The starting design is an 89-residue minibinder directed at a phosphopantetheine attachment site from Streptomyces. Its structures, and every effect on binding described here, come from computation rather than experiment.

Target sequence: MTAEIKSIVARVLEIPVDSVHDDLSPETSGVWTSLNHVRLIAAVEDAYSIKFQSNEIRSVRSVSALRRIVLMKTGGRRHESAE

Starting design: SRAAAEAFYRSLSPEEVRRIFDAISADRFEALLPAFLDPEVTRPELFVMVAPAIPQEPPYRLSPADRAIVARLKRKVKRENVEFVRRLQ

Predicted structure:
Amino acid sequence: MTAEIKSIVARVLEIPVDSVHDDLSPETSGVWTSLNHVRLIAAVEDAYSIKFQSNEIRSVRSVSALRRIVLMKTGGRRHESAE
Amino acid sequence: SRAAAEAFYRSLSPEEVRRIFDAISADRFEALLPAFLDPEVTRPELFVMVAPAIPQEPPYRLSPADRAIVARLKRKVKRENVEFVRRLQ
């Protein structure tokens, strides 16, 4: 779960995965733009076959917050191996 | 004001909400994303920002992939607002 989410974040934001810390946030990171935020949510929805509500999208203020919502919606299961 | 935004928002029918969202392009909706993602902006305030705007295309156009991603969010937000005002009826 954690490594998978961090690799998705790294890919969308186009930064090294080692740079993706749990407290990385749109407020402190210039690469985490509003457009990249929406790209990130879409990538996570697709990877885990889940859907975010608008209030959840707005509440993602860090990598750890993103992971928490994914965990809640998947029950802690890893995304499928094909994805 | 927030009270005025809420009163306006609560006065709308599902059909009016659909019409307002359908009038806004994905490119224009992308320009509103900073407000959409701002935790200080309430749902009625966001809608007021969307509803009264004279449509203006941004100085650049999104790539096809980005346009699809933004349009996907716009459809989600449209459905949520339509459902929200429907429940107020």
């Amino acid at each position: 779960m954690t490594a998978e989410i961090k690799s998705i974040v790294a890919r969308v934001l186009e930064i090294p995965v080692d740079s993706v810390h749990d407290d990385l946030s749109p407020e402190t990171s210039g690469v985490w733009t509003s457009l990249n935020h929406v790209r990130l949510i879409a990538a996570v929805e697709d990877a885990y076959s889940i859907k975010f509500q608008s209030n959840e999208i707005r509440s993602v203020r860090s990598v750890s917050a993103l992971r928490r919502i994914v965990l809640m919606k998947t029950g802690g299961r890893r995304h499928e191996s094909a994805e | 004001s927030r009270a005025a935004a809420e009163a306006f928002y609560r006065s709308l029918s599902p059909e009016e909400v659909r019409r307002i969202f359908d009038a806004i392009s994905a490119d224009r909706f992308e320009a509103l994303l900073p407000a959409f993602l701002d935790p200080e902006v309430t749902r009625p305030e966001l809608f007021v920002m969307v509803a009264p705007a004279i449509p203006q295309e941004p100085p650049y156009r999104l790539s096809p992939a980005d346009r699809a991603i933004v349009a996907r969010l716009k459809r989600k937000v449209k459905r949520e607002n339509v459902e929200f005002v429907r429940r107020l009826q």

The binder meets the target mainly through two helices. On helix 3, L33, P34 and L37 gather around target S34, with L33 also reaching target V38 and L37 reaching target H37. Binder F36 lies against target S54 and R58, and the backbones of F36 and loop residue V41 hydrogen-bond to R58.

On helix 5, binder I69 and L73 cover target V38, with polar residues on either side. Binder D66 pairs with target R39, binder R72 with target E45 and D46, and binder K76 with target E45, while binder E80 hydrogen-bonds to target S54. This design is the first lead.

## Variant 1: D38G

Binder loop residue D38 only grazes target R58. With D38G, predicted binding falls far below that of the current lead, and no reliable pose emerges. So faint a contact hardly explains the loss, but glycine may loosen the loop that follows helix 3.

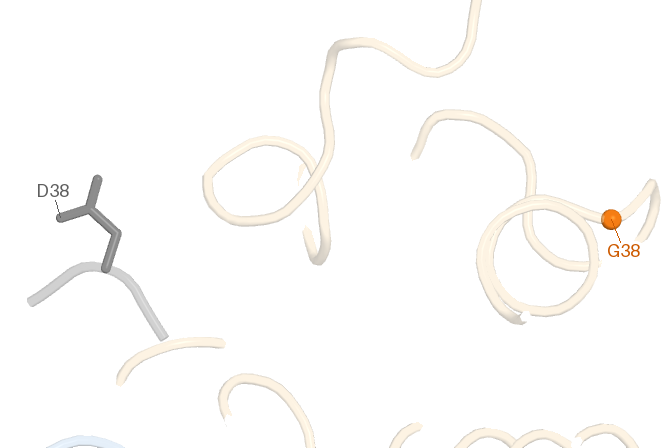
D38G overlaid on the earlier pose, with the old side chain gray and the new orange; target residues, blue in these close-ups, are too distant to appear. Only one of the repeated predictions is pictured each time, with dashes for its possible hydrogen bonds; some don't hold up in repeat predictions, and the text doesn't count them.

## Variant 2: E30G

Binder E30, in helix 3, brushes target L35. If E30G is made, the binder is predicted to bind far worse, with no dependable placement on the target. Glycine favors helices poorly and could unsettle the segment carrying binder L33 and L37.

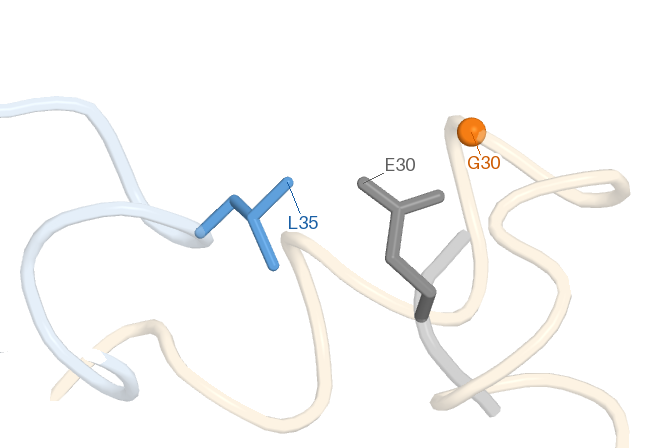
E30G overlaid on the earlier pose, near target L35.

## Variant 3: L33K and E80N

Binder L33 rests on target S34 and V38, while binder E80 hydrogen-bonds to the side chain and backbone of target S54. What L33K with E80N does to predicted binding is reduce it sharply, leaving the pose uncertain. Lysine brings charge to a nonpolar contact and asparagine shortens a hydrogen-bonding side chain; either could be responsible.

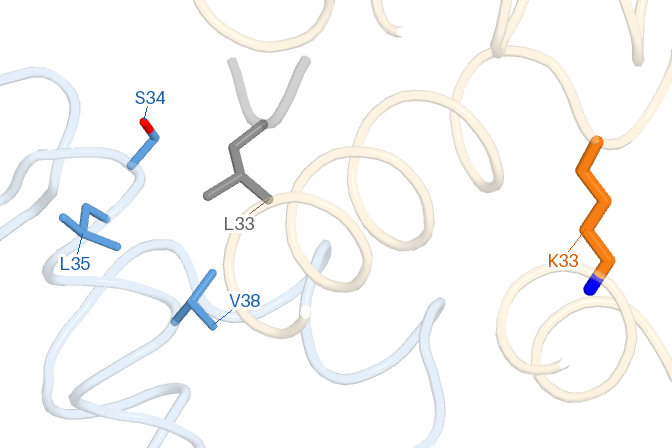
L33K overlaid on the earlier pose, with target S34, L35 and V38.

## Variant 4: F36E and V70K

Here F36E and V70K are examined together. Binder F36 lies against target S54 and R58, and binder V70 skims target L35. Modelled binding is greatly diminished, and no convincing complex forms. Both mutations trade a hydrophobic side chain for a charged one, which may be costly to bury, but their effects cannot be separated.

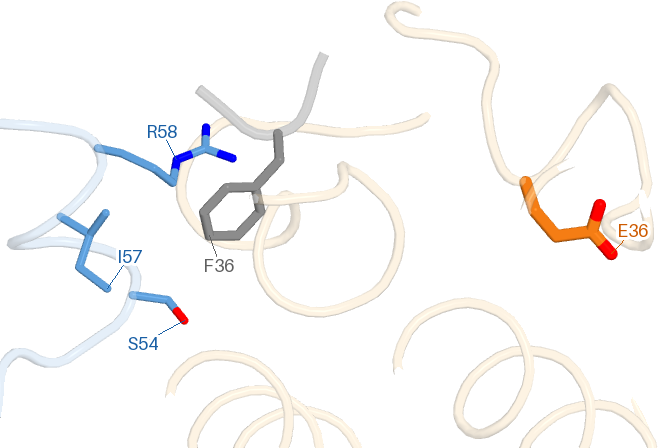
F36E overlaid on the earlier pose, with target S54, I57 and R58.

## Variant 5: E30F and V77S

E30F and V77S alter marginal contacts, those of binder E30 with target L35 and of binder V77 with target S54. The variant is predicted to bind much more loosely and has no settled pose. The old contacts do not explain this, and neither mutation can be blamed individually.

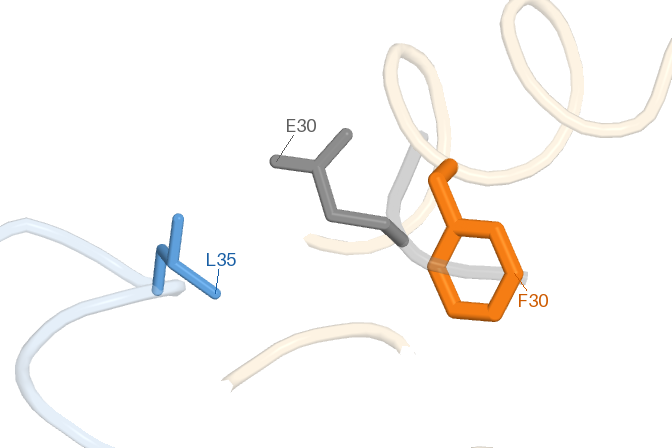
E30F overlaid on the earlier pose, near target L35.

## Variant 6: E30W

E30W puts tryptophan where binder E30 lightly meets target L35. In predicted binding, the variant roughly matches the current lead and is not carried forward. W30 now packs against L35, as does binder D66, without evident benefit. Position 30 therefore seems not to need its charge, which fits the idea that glycine's cost lies in the backbone.

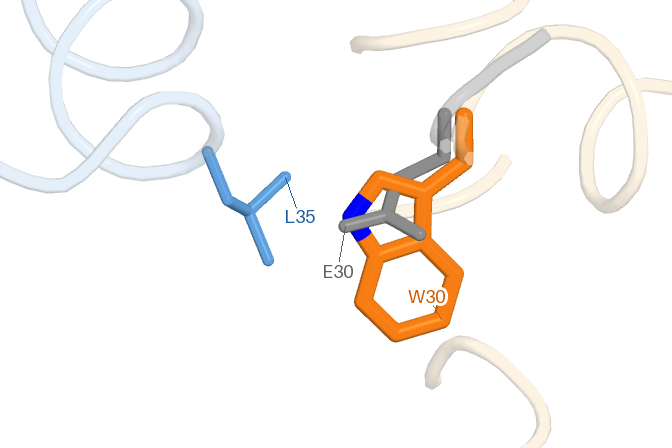
E30W with target L35.

## Variant 7: L37S

Binder L37 sits against target S34 and H37. If it becomes serine, the binder is expected to bind far worse, and the model cannot place it with confidence. The small, polar serine probably leaves unfilled the space that leucine occupies between helix 3 and the target.

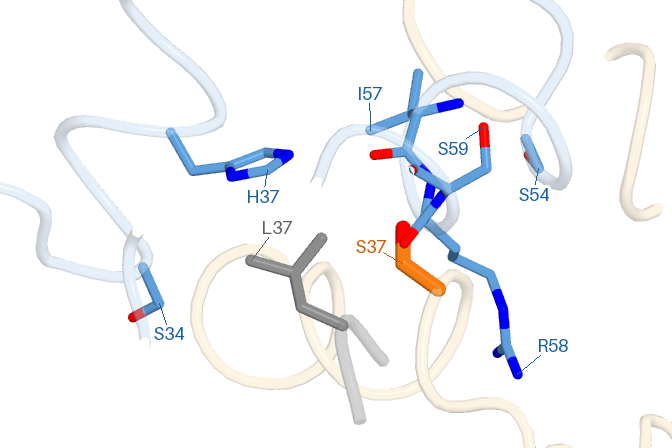
L37S overlaid on the earlier pose, with target residues including S34, H37, I57 and R58.

## Variant 8: R28Q

Binder R28, in helix 3, has no lasting contact with the target. The effect of R28Q is to improve predicted binding, and this variant becomes the current lead. Q28 makes no lasting contact either, so the interface offers no explanation. Removing a positive charge may act indirectly, through the binder's fold or overall electrostatics.

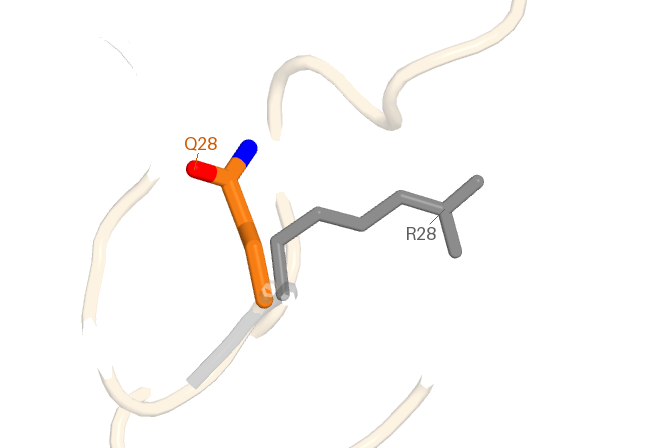
R28Q, with no target residue near enough to be drawn.

## Variant 9: L33Q

Here L33Q is examined, in a lead where binder L33 packs against target S34, L35 and V38. Computed binding is greatly diminished. Q33 still touches V38 and hydrogen-bonds to the backbone of S34, but no longer packs on S34 or L35. Binder P34 also loses target S34, although binder D66 gains target L35. A hydrogen bond appears to be poor compensation for leucine's nonpolar fit, consistent with the earlier L33K-containing variant.

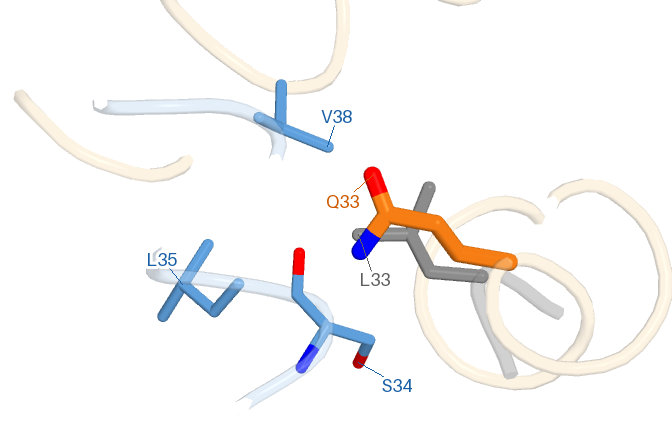
L33Q with target S34, L35 and V38.

## Variant 10: K76W

Binder K76 forms a salt bridge with target E45, hydrogen-bonds to the backbone of target F52, and lies against target F52 and I57. With K76W, the binder is predicted to bind much more loosely. The pose shifts and W76 holds no stable contact, although the backbone of binder D38 gains a hydrogen bond to target R58. The rigid indole may be too bulky for a space that accommodates a flexible lysine.

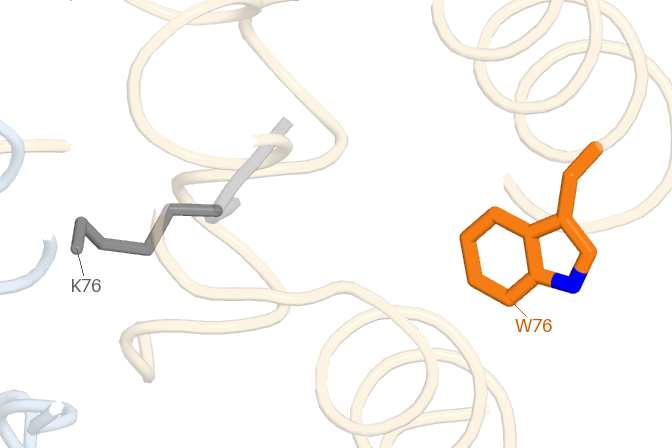
K76W, with the old binder overlaid on the new pose and no target residue near enough to be drawn.

## Variant 11: K76L

K76L replaces the same lysine, the partner of target E45, F52 and I57, with leucine. Predicted binding stands about level with the current lead, which is retained. L76 only brushes target F52, Q53, S54 and I57. Binder D38 gains the backbone hydrogen bond to target R58, and binder R72 comes near the like charge of target K51. The salt bridge at position 76 thus seems dispensable, provided the replacement fits.

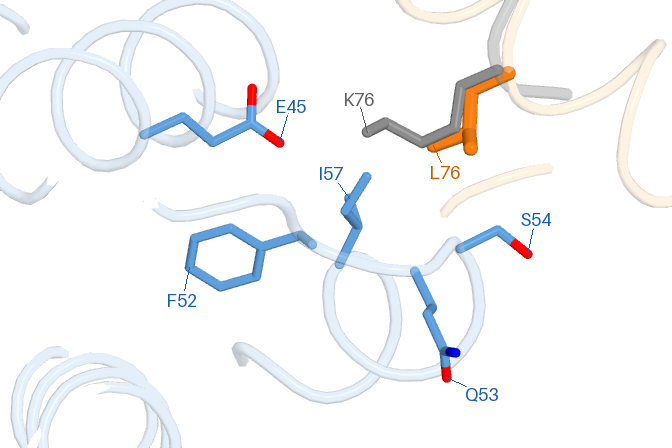
K76L with target E45, F52, Q53, S54 and I57.

## Variant 12: K76W and E80R

This variant pairs K76W, at the contact with target E45, F52 and I57, with E80R, at the hydrogen bonds to target S54. If both are made, the binder is predicted to bind far worse, without a trustworthy pose. K76W alone already carries a large penalty, so the result says little about arginine at position 80.

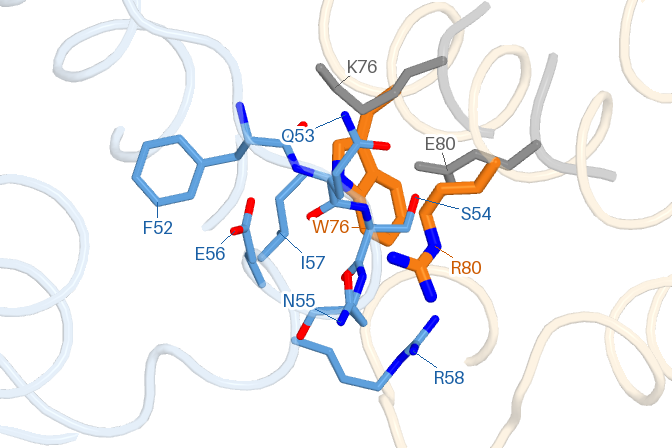
K76W and E80R overlaid on the earlier pose, with target F52 through R58.

## Variant 13: E40A and P55R

Neither binder E40, in a loop, nor binder P55, in helix 4, keeps contact with the target. Together, E40A and P55R improve predicted binding, and both join R28Q in the current lead. The new side chains also stay off the target, but the backbone of binder D38 gains a hydrogen bond to target R58. That bond also appears with K76W and K76L, so it is unlikely to be the whole explanation, and neither mutation can be credited alone.

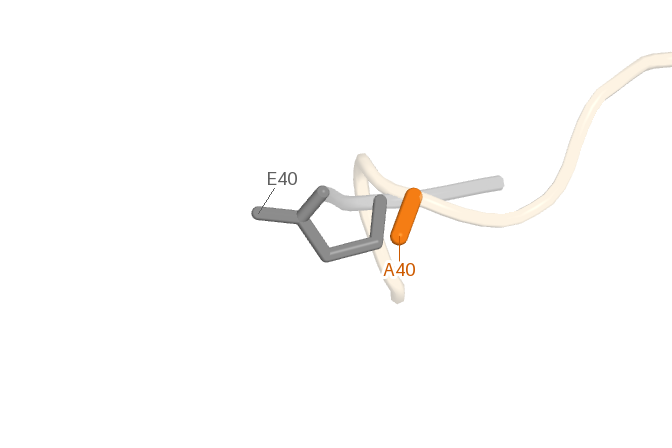
E40A, with no target residue near enough to be drawn.

## Variant 14: P39A

Here P39A is examined, at a binder loop proline that just reaches target R58. Predicted binding is severely diminished, with no well-defined pose. Proline restricts the backbone, so its value may lie in shaping the loop beside R58. The D38G result next door suggests the same.

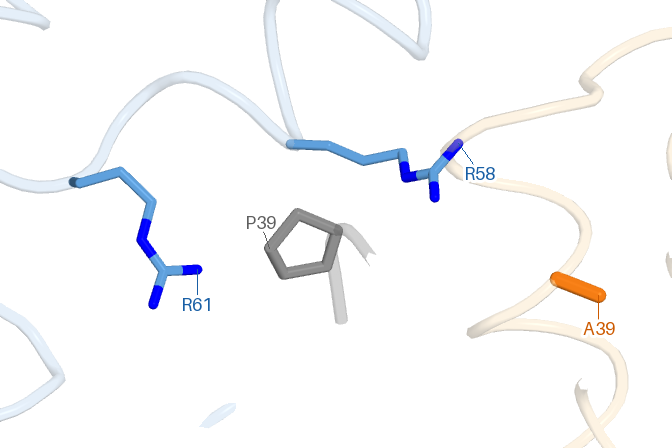
P39A overlaid on the earlier pose, with target R58 and R61.

## Variant 15: K76E

K76E reverses the charge of the binder lysine that meets target E45, F52 and I57. The variant is predicted to bind more loosely than the current lead. E76 makes no persistent contact, while binder R72 loses its hold on target A42 and its salt bridge to target D46, and approaches target K51. Repulsion from target E45 is a plausible cause, since neutral leucine is tolerated here.

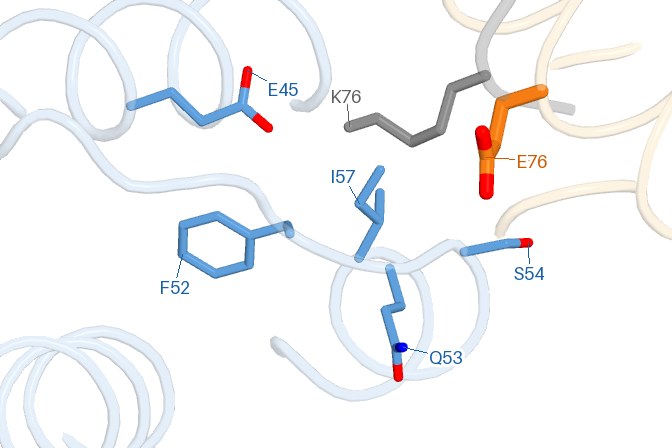
K76E with target E45, F52, Q53, S54 and I57.

## Variant 16: D66E

Binder D66 forms a salt bridge with target R39, and D66E lengthens it by a methylene group. In predicted binding, the variant falls far short of the current lead and finds no reliable pose. Because the charge is unchanged, the loss probably reflects geometry, either in reaching R39 or in stabilizing this part of helix 5.

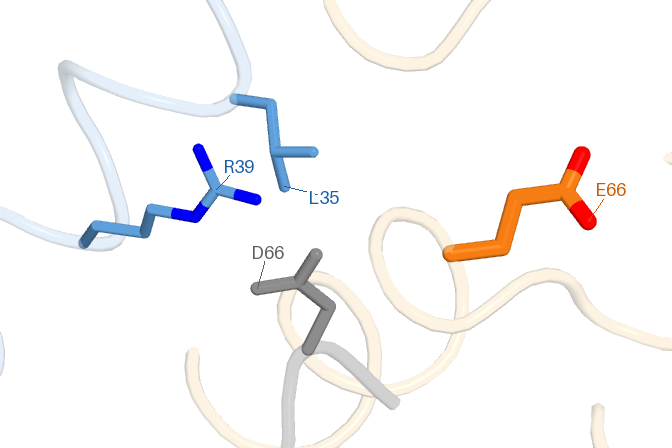
D66E overlaid on the earlier pose, with target L35 and R39.

## Variant 17: R43P, P52R and Y60R

Binder R43 and P52, in helix 4, and Y60, in a loop, all lack sustained target contacts. If R43P, P52R and Y60R are made, the binder is predicted to bind better, and all three pass into the current lead. None of the new residues engages the target steadily. Binder F36 gains packing against target I57, while the backbone hydrogen bonds from binder D38 and V41 to target R58 disappear. A subtle reshaping of the binder may seat F36 better, though no single mutation can be credited.

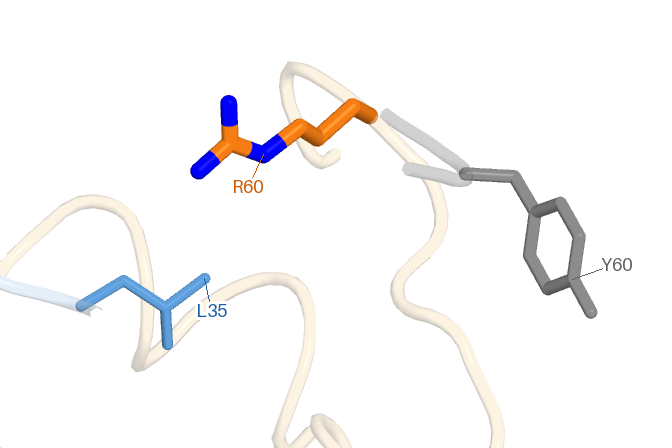
Y60R with target L35.

## Variant 18: F36I, D66E and E80Q

Binder F36 lies against target S54, I57 and R58, binder D66 pairs with target R39, and binder E80 hydrogen-bonds to target S54. The combined effect of F36I, D66E and E80Q is a large reduction in predicted binding, with no credible pose. D66E could account for this by itself, leaving the roles of the other mutations unresolved.

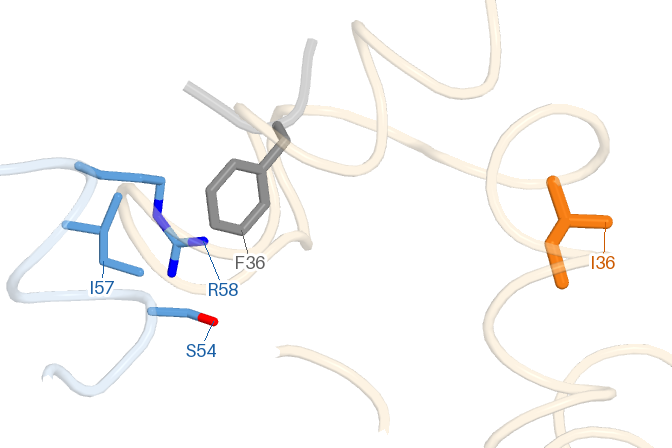
F36I overlaid on the earlier pose, with target S54, I57 and R58.

## The final design

The best design overall is variant 17, carrying R28Q, E40A, R43P, P52R, P55R and Y60R. It is predicted to bind far better than the starting design, and its interface is modelled with confidence.

Final sequence: SRAAAEAFYRSLSPEEVRRIFDAISADQFEALLPAFLDPAVTPPELFVMVARAIRQEPPRRLSPADRAIVARLKRKVKRENVEFVRRLQ

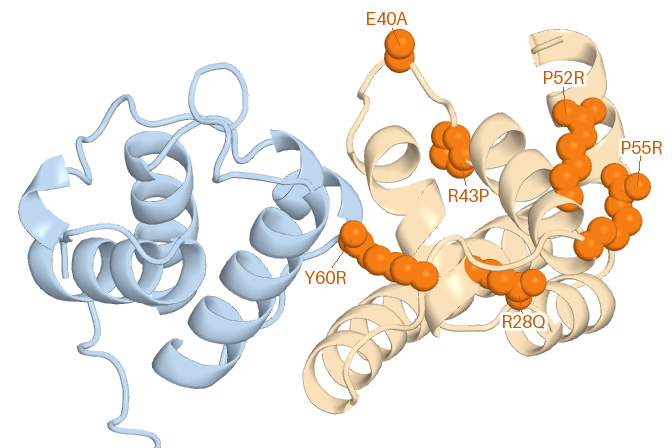
The final complex, with the target pale blue, the binder pale orange and side chains that differ from the start shown as orange spheres.

## What the target wants from a binder

The predictions favor nonpolar side chains over target S34, L35, H37 and V38. Leucines at binder positions 33 and 37 serve well, and the polar replacements tried there are strongly disfavored. Binder P34, I69 and L73 complete this patch but are not varied. Binder F36 covers target S54, I57 and R58 and is best retained, although it is only tested alongside other mutations.

Around this patch, the predictions favor aspartate over glutamate at binder position 66, opposite target R39. Binder R72 complements target E45 and D46, and binder E80 hydrogen-bonds to target S54, though neither is tested alone. Position 76 accepts lysine or leucine, whereas tryptophan and glutamate are best avoided.

The predictions also argue against glycine at binder positions 30 and 38 and for keeping P39, despite their slight contacts. Every predicted gain comes from mutations at positions without steady target contact, so the favored approach is to preserve the contacting side chains and refine the scaffold that presents them.